# Substitutions in an antibody Fv against ribosomal protein mL53

The starting design was an antibody Fv modelled across helices and adjoining loops of its target, large ribosomal subunit protein mL53 from Schizosaccharomyces pombe. All structures and binding changes described here were computed, not observed in experiments.

Target sequence: MIFGYINKLSILNVNPFSKASQSAKLLLAVASKETSNSLYGLNLITSLASKDTNSKPSVEVVYKDGKKLTVDPTKMNIGRLTELIDDYSKTLKFKEMMQK

Starting design: VH: EVQLVESGGGLVQPGGSLRLSCAASGFTFDDFSMNWVRQAPGKGLEWVGEIRNDGPKYTTHYAESVKGRFTISRDDSKNSLYLQMNSLKTEDTAVYYCARLDDGPPSDDDPNDDINPWGQGTTVTVSS VL: DIVMTQTPLSLSVTPGQPASISCKSSQSVELYGLVTFLNWVLQKPGQSPQRLIYEASKRDSGVPDRFSGSGSGTDFTLKISRVEAEDVGVYYCMQTLKRPTFGQGTKLEIK

Folding the sequences together gives this model.
Amino acid sequence: MIFGYINKLSILNVNPFSKASQSAKLLLAVASKETSNSLYGLNLITSLASKDTNSKPSVEVVYKDGKKLTVDPTKMNIGRLTELIDDYSKTLKFKEMMQK
Amino acid sequence: EVQLVESGGGLVQPGGSLRLSCAASGFTFDDFSMNWVRQAPGKGLEWVGEIRNDGPKYTTHYAESVKGRFTISRDDSKNSLYLQMNSLKTEDTAVYYCARLDDGPPSDDDPNDDINPWGQGTTVTVSS
Amino acid sequence: DIVMTQTPLSLSVTPGQPASISCKSSQSVELYGLVTFLNWVLQKPGQSPQRLIYEASKRDSGVPDRFSGSGSGTDFTLKISRVEAEDVGVYYCMQTLKRPTFGQGTKLEIK
Repeated sequence: MIFGYINKLSILNVNPFSKASQSAKLLLAVASKETSNSLYGLNLITSLASKDTNSKPSVEVVYKDGKKLTVDPTKMNIGRLTELIDDYSKTLKFKEMMQK
Repeated sequence: EVQLVESGGGLVQPGGSLRLSCAASGFTFDDFSMNWVRQAPGKGLEWVGEIRNDGPKYTTHYAESVKGRFTISRDDSKNSLYLQMNSLKTEDTAVYYCARLDDGPPSDDDPNDDINPWGQGTTVTVSS
Repeated sequence: DIVMTQTPLSLSVTPGQPASISCKSSQSVELYGLVTFLNWVLQKPGQSPQRLIYEASKRDSGVPDRFSGSGSGTDFTLKISRVEAEDVGVYYCMQTLKRPTFGQGTKLEIK
């Protein structure tokens, strides 16, 4: 997964006991592994679902160019979720390469 | 109960066309990418292509052996998957399966989300 | 495309004895060291394929616990601790990290 073009990753309203939160939990594990292995960079925000609300899991990405992406993680597996997030990072990587 | 039922197979001459259908039931069809997989007589399984659930413009991917000749489509309102096969060759002779190969989205509301169902198959014979 | 290579291609086993099938991928089918997109599929004689194992080691519902999957990265193994007559058929490994690809299949027979 490409984190180098992401300023902030928010993984919100995660219910650890719900199968519907599985992609969000796996994304959190991926992002946590990156932050533990990196010297500096990713602003990772997480929250647990409130037991008294109908809050749904959400993934929010703010890229280095300011673009924002909001994704419903209950609608895709971890492979699709990370691909969707990486798609825009790849365009930023390409633009960076062309600015020489 | 999850079911996938293929239809539309038959005998066709080389260069001909055929359209396969797959009727899905027992799961939330529009939550899943769908796949066609084929099996030539006495041979192993070969992936043919996929169509994602990212409508209204669905992303499709195809094996190189069928690219440009086969078109996958879906109608989520009818829970149906289609395979349009054009310019058929004798090497396209196979049993064709529709299948859900990926787990799709996790859900507490669909007891069959952990199952990768396969249809019973429909036979396509391309012969002079 | 990721090439999947199975060994052996054919296996003849006395009932009650163990069986082991190897699958090697041409590149890693593991995502981020957390999720492995490796499946084992059984096609019994005259039947459609059915998945037995997903994520390299997780059994689907209704699959007997004599079936176990293991491995990581590029090297995977399906083991049957005690082969039964109902286990005959062709076993395929399949990856879904990228465009799905199958191994050649391993035919399991009872001798």

Binder residues carry H: for the heavy chain or L: for the light chain, and target residues have no prefix. Numbering is sequential along each chain and follows no antibody scheme.

In CDR-H2, H:R52 formed a salt bridge with E83 while lying against the like-charged R80, to which H:N53 hydrogen-bonded. In CDR-H3, H:P105 rested on K75, H:P106 met K19, A20 and Q22, and H:D108 hydrogen-bonded to S18 and the K19 backbone. CDR-L1 covered a more hydrophobic patch: L:Y32 lay against M1, V30 and T82, hydrogen-bonding to the last, and L:V35 sat on L26 and I78.

Each mutant was made from the running best, initially this design, and compared with it.

## Mutants

1. L:L34Y reduced predicted binding. The leucine had only grazed L26, A29 and V30, whereas tyrosine pressed against A29, V30 and K33 and hydrogen-bonded to the A29 backbone. Nearby, L:Y32 lost its M1 contact and its bond to T82, so the larger ring may have settled in at its neighbour's expense.

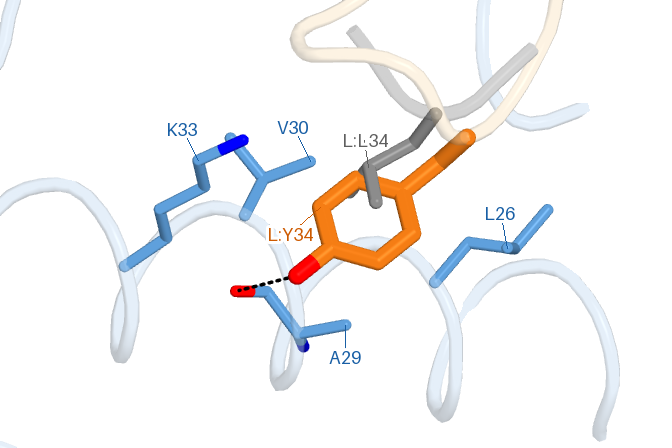
L:L34Y beside L26, A29, V30 and K33, with the old side chain gray, the new one orange and target residues blue. The close-ups each come from a single predicted structure, whose polar contacts are dashed; a bond that most other predictions lack is treated as absent in the text.

2. H:D103L with H:P105Q left predicted binding about the same. Position H:103 stayed at the fringe of N77. The glutamine exchanged proline's K75 contact for contacts with S23 and T74, hydrogen-bonding to S23 and the A20 backbone. These bonds may only have repaid the cost of desolvating and ordering a flexible side chain.

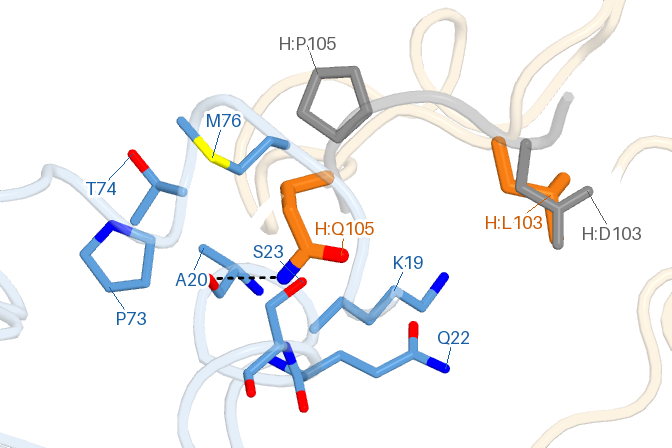
H:P105Q and H:D103L, with target residues including A20, S23 and T74.

3. With H:P106Y and L:F37Y, predicted binding was essentially unchanged. H:Y106 kept proline's contacts with K19 and Q22 but not A20, and L:Y37, like the phenylalanine, only skimmed the surface around I78 and G79. H:E50 and H:D102 gained salt bridges to R80, while L:V35 lost its hold on I78.

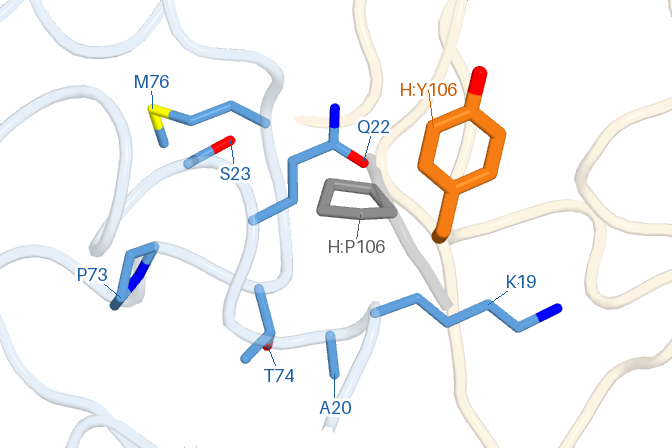
H:P106Y near target residues including K19, A20 and Q22.

4. L:E55S was predicted to impair binding severely. This CDR-L2 glutamate had no consistent target contact, yet with serine the binder could not be placed reliably. The contacts did not explain the loss, although the glutamate might have supported neighbouring loops or the charge balance.

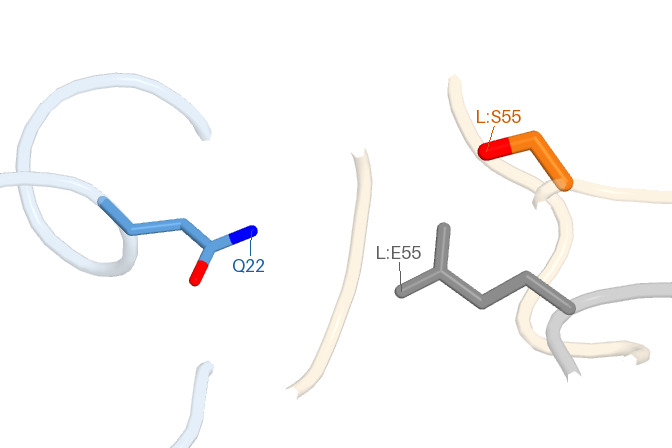
L:E55S, with target Q22.

5. Combining H:R52E and H:P106F greatly reduced predicted binding. The arginine had paired with E83 and the proline had met K19, A20 and Q22, but the mutant's placement was too uncertain to assign new contacts. Repulsion between the new glutamate and E83 was plausible, though neither substitution was tested alone.

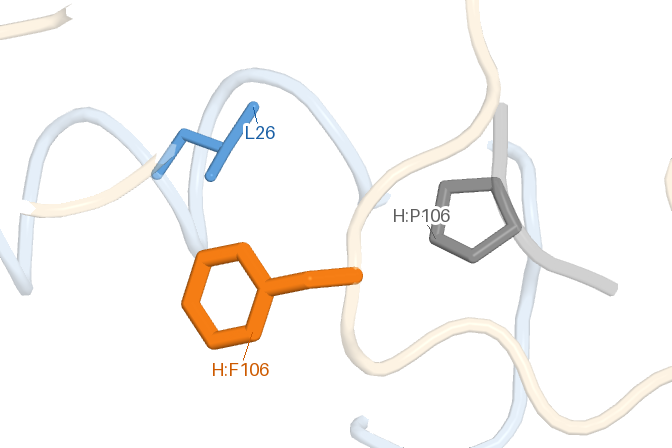
H:P106F near L26, with the old binder laid onto the new pose.

6. H:G55D with H:P106Y improved predicted binding, and both were carried forward in the new running best. Neither glycine nor aspartate at H:55 held a steady contact, and H:Y106 again lay against K19 and Q22. Elsewhere, N77 gained a hydrogen bond from the H:D103 backbone and a contact with L:F37. The benefit may have come from the loops settling differently and could not be assigned to either substitution.

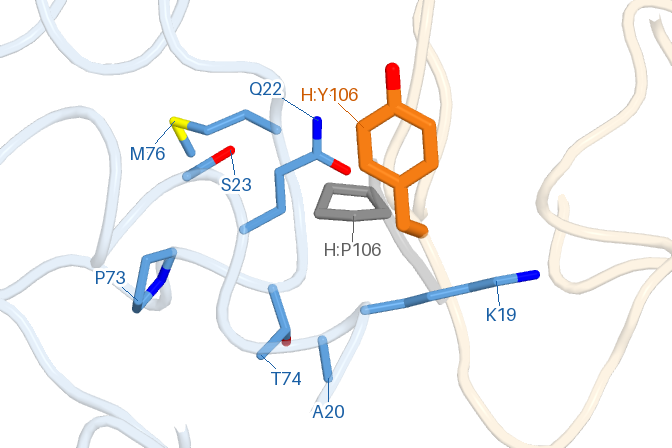
H:P106Y among target residues including K19, Q22 and T74.

7. After H:D31Y and L:F37Y, predicted binding was sharply reduced. In the running best, H:D31 of CDR-H1 formed a salt bridge with K75, which the tyrosine hardly reached. The L:37 ring moved from N77 to G79, hydrogen-bonding to its backbone. The H:D114 bridge to K19 and the L:Y32 bond to T82 also disappeared, and together these losses probably outweighed the gains.

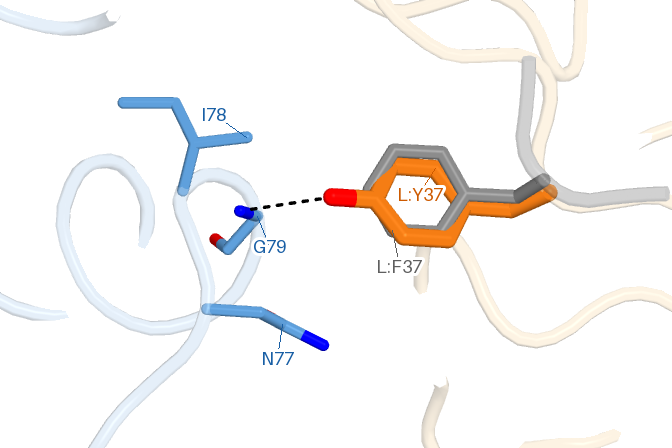
L:F37Y beside N77, I78 and G79.

8. H:R52K plus H:S107I was predicted to impair binding heavily. Arginine had been close to R80; lysine lay against it and paired with E83. The isoleucine, like the serine, made only glancing contact around K19. CDR-H3 lost the H:D103 bond to N77 and its packing from H:P105 to K75 and H:Y106 to K19, suggesting that the loop had shifted unfavourably.

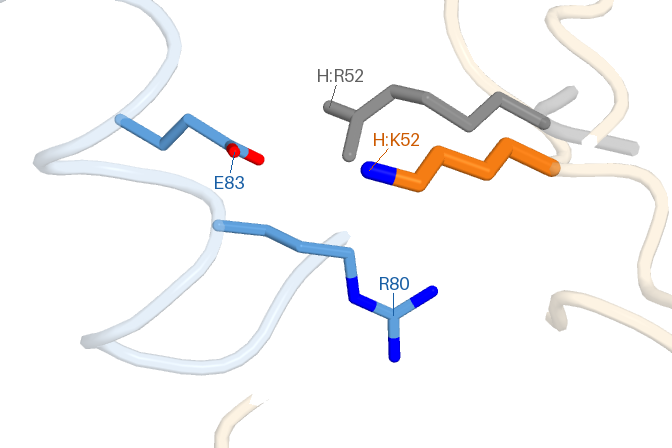
H:R52K with R80 and E83.

9. H:D31K together with L:Y32F made no appreciable difference to predicted binding. The lysine gave up the salt bridge to K75, while phenylalanine stayed against M1, V30 and T82 without the hydroxyl's hydrogen bond. Neither polar interaction appeared essential, although new CDR-H2 contacts with K75, M76 and L84 may have compensated.

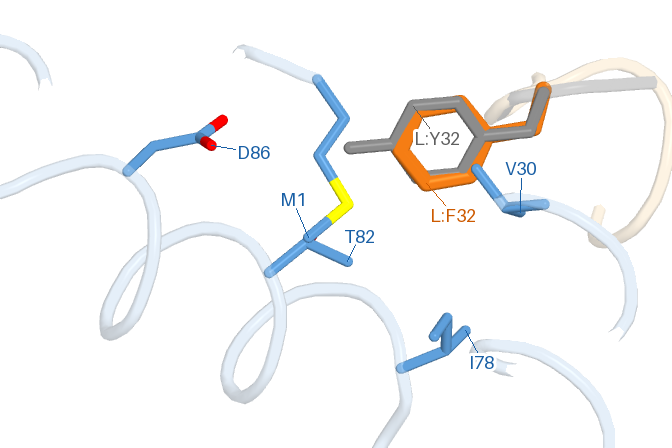
L:Y32F among M1, V30, I78, T82 and D86.

10. The pair H:P105E and L:Y32Q reduced predicted binding by a large margin. Proline had rested on T74 and K75, and tyrosine on M1, V30 and T82; the mutant yielded no dependable binding geometry. Replacing these rings with flexible polar chains probably cost packing, but their separate effects were unknown.

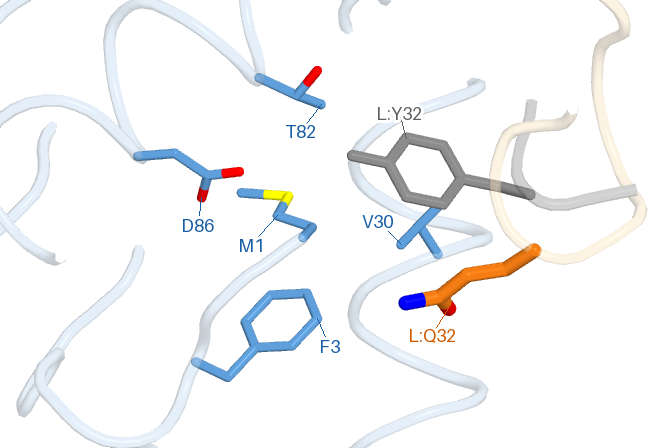
L:Y32Q with M1, F3, V30, T82 and D86.

11. L:L34N and L:F37Q were predicted to impair binding greatly. In the running best, the leucine touched L26 and the phenylalanine N77. With amides at both positions, no trustworthy complex emerged, suggesting that at least one needed hydrophobic bulk.

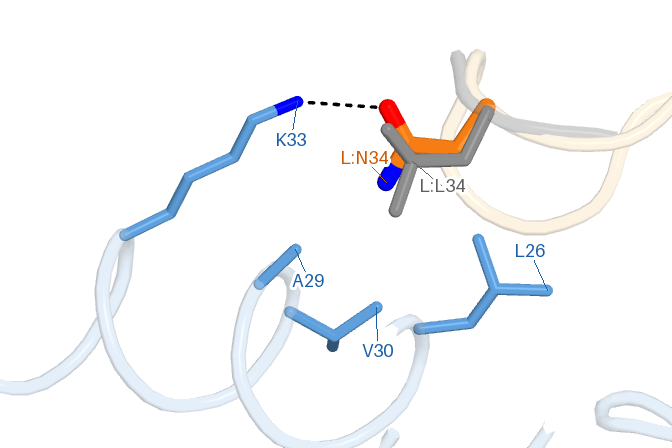
L:L34N near L26, A29, V30 and K33.

12. For H:D103Q with L:Y32F, predicted binding stayed level. The hydrogen bond from H:103 to N77 survived, as it used the binder's backbone. Phenylalanine again lacked the bond to T82 but covered the same patch, also reaching I78, which supported the idea that the ring mattered more than its hydroxyl.

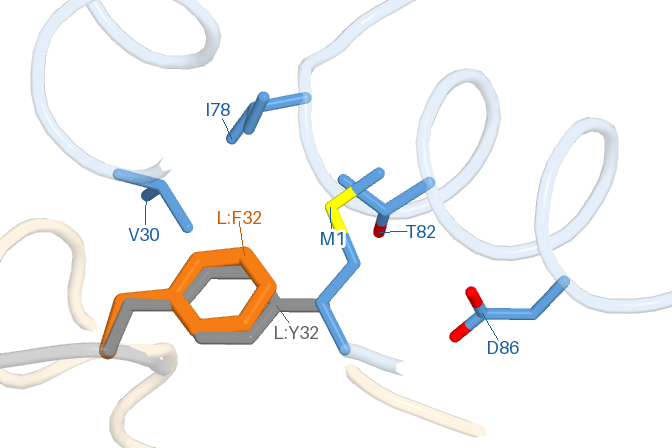
L:Y32F beside M1, V30, I78, T82 and D86.

13. H:D31Y with H:P56L was predicted to improve binding, and this mutant became the running best. H:Y31 lay against K75 without the former salt bridge. Where proline had made no lasting contact, H:L56 reached M76, R80 and L84, and its neighbour H:D55 now met K75. Burying leucine against nonpolar side chains was a plausible source of the gain, though that substitution was not isolated.

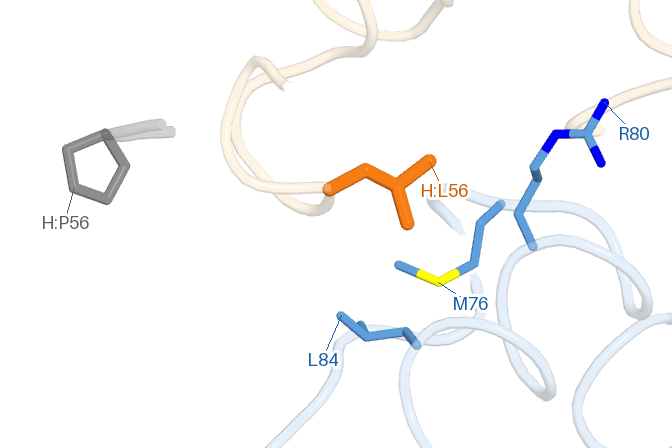
H:P56L with M76, R80 and L84, the old binder laid onto the new pose.

14. With H:D55G and H:L56A, predicted binding was reduced. Glycine lost the aspartate's salt bridge to K75, and alanine merely brushed M76 where leucine had spanned M76, R80 and L84. Both residues seemed too small to engage this surface, even though removing the aspartate also removed a like charge near D72.

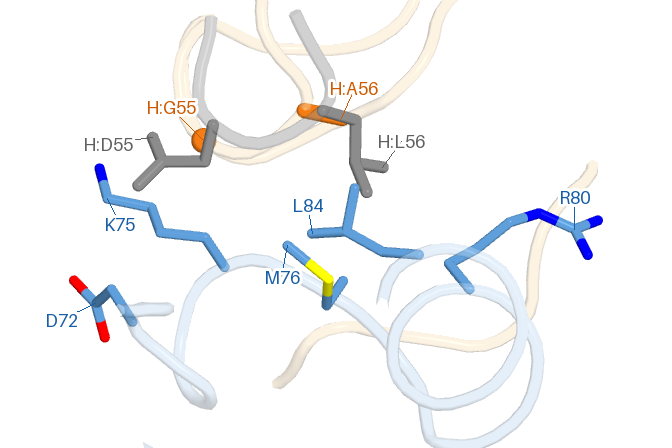
H:D55G and H:L56A with D72, K75, M76, R80 and L84.

15. The reversions H:Y31D and H:D55G reduced predicted binding. H:D31 recovered its salt bridge to K75, while H:55 lost both its bridge and its close packing there. With H:L56 present, K75 appeared better served by tyrosine at H:31 and aspartate at H:55, although the loss of the L:Y32 bond to T82 hinted at a wider shift.

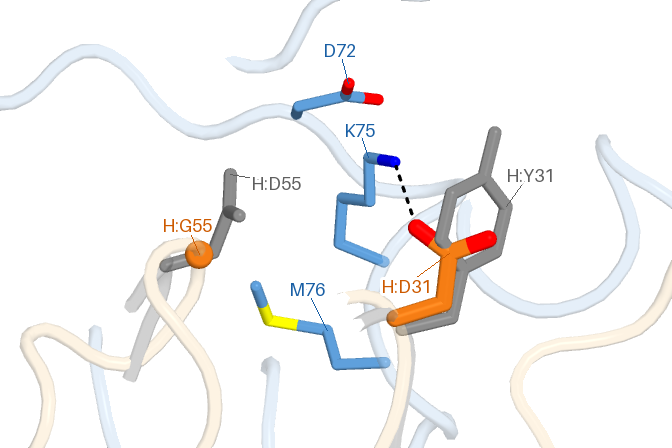
H:D55G and H:Y31D around D72, K75 and M76.

16. H:N112D combined with L:Y32M was predicted to impair binding. Position H:112 had no stable target contact before or after. Methionine kept V30 and reached K33 but let go of M1 and T82, suggesting that a flexible chain covered this patch less well than an aromatic ring.

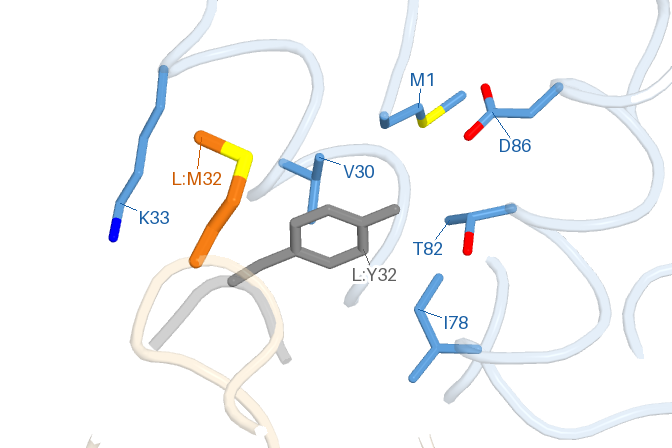
L:Y32M with target residues including M1, V30, K33 and T82.

17. Introducing H:P105Y and L:F37Y reduced predicted binding. H:Y105 added T74 to proline's contacts with K75 and M76, and L:Y37 kept N77 while bonding to the G79 backbone. However, H:D103 lost its bond to N77 and H:Y106 left Q22, so accommodating the larger residues may have disturbed the fit of CDR-H3.

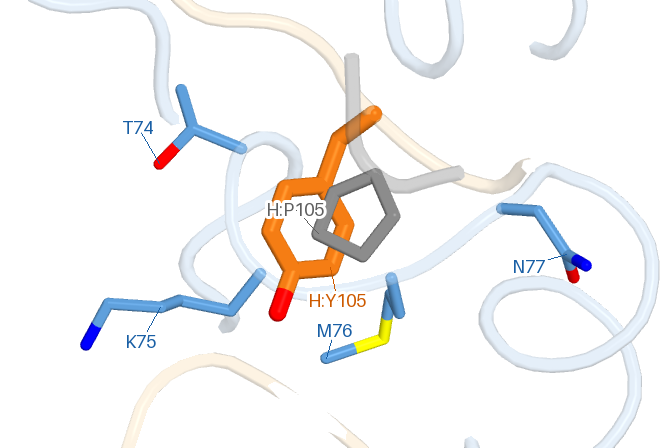
H:P105Y beside T74, K75, M76 and N77.

18. H:N112D alone slightly improved predicted binding and was carried forward. Neither asparagine nor aspartate touched the target consistently, so contacts did not account for the gain; longer-range attraction to this lysine-rich face was one possibility. The result also pointed to L:Y32M as the harmful substitution in mutant 16.

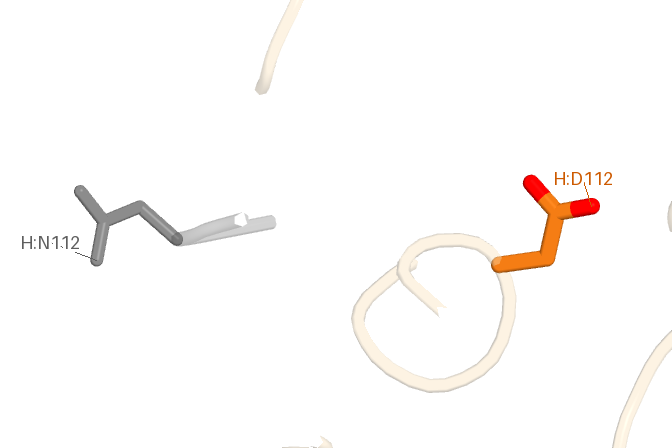
H:N112D, with the old binder laid onto the new pose and no target residue close enough to draw.

## The final design

Mutant 18 was the overall best, with a confidently modelled interface and predicted binding greatly improved over the start. It carried H:D31Y, H:G55D, H:P56L, H:P106Y and H:N112D, and its light chain was unaltered.

Final design: VH: EVQLVESGGGLVQPGGSLRLSCAASGFTFDYFSMNWVRQAPGKGLEWVGEIRNDDLKYTTHYAESVKGRFTISRDDSKNSLYLQMNSLKTEDTAVYYCARLDDGPYSDDDPDDDINPWGQGTTVTVSS VL: DIVMTQTPLSLSVTPGQPASISCKSSQSVELYGLVTFLNWVLQKPGQSPQRLIYEASKRDSGVPDRFSGSGSGTDFTLKISRVEAEDVGVYYCMQTLKRPTFGQGTKLEIK

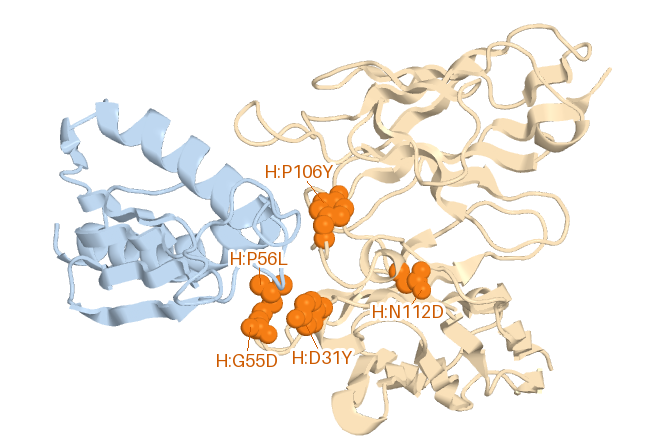
The final complex, with the target pale blue, the binder pale orange and side chains that differ from the start as orange spheres.

## What the predictions favoured

Along the target stretch from T74 to L84, the predictions favoured hydrophobic packing bordered by complementary charges. Leucine at H:56 covered M76, R80 and L84, while aspartate at H:55 and tyrosine at H:31 met K75. H:D102 paired with R80 and H:R52 with E83. Most substitutions came in pairs, so these preferences were better supported as a set than individually.

In CDR-H3, the preferred arrangement had proline at H:105 against T74 to M76, tyrosine at H:106 against K19 and Q22, and the unvaried H:D108 bonded to S18 and K19. Glutamine was tolerated at H:105, and H:103, which bound through its backbone, accepted leucine or glutamine.

On the light chain, the predictions favoured an aromatic ring at L:32, either tyrosine or phenylalanine, over M1, V30 and T82. Aliphatic side chains at L:34 and L:35 covered L26, and phenylalanine at L:37 met N77.

The substitutions most clearly worth avoiding were L:L34Y, L:Y32M and L:E55S, the last despite its lack of a steady contact. The predictions also disfavoured pairs that replaced H:R52, shrank H:55 and H:56, or put amides in place of the light chain's hydrophobic residues. Extra contacts tended not to help when the existing fit of CDR-H3 or L:Y32 was lost in exchange.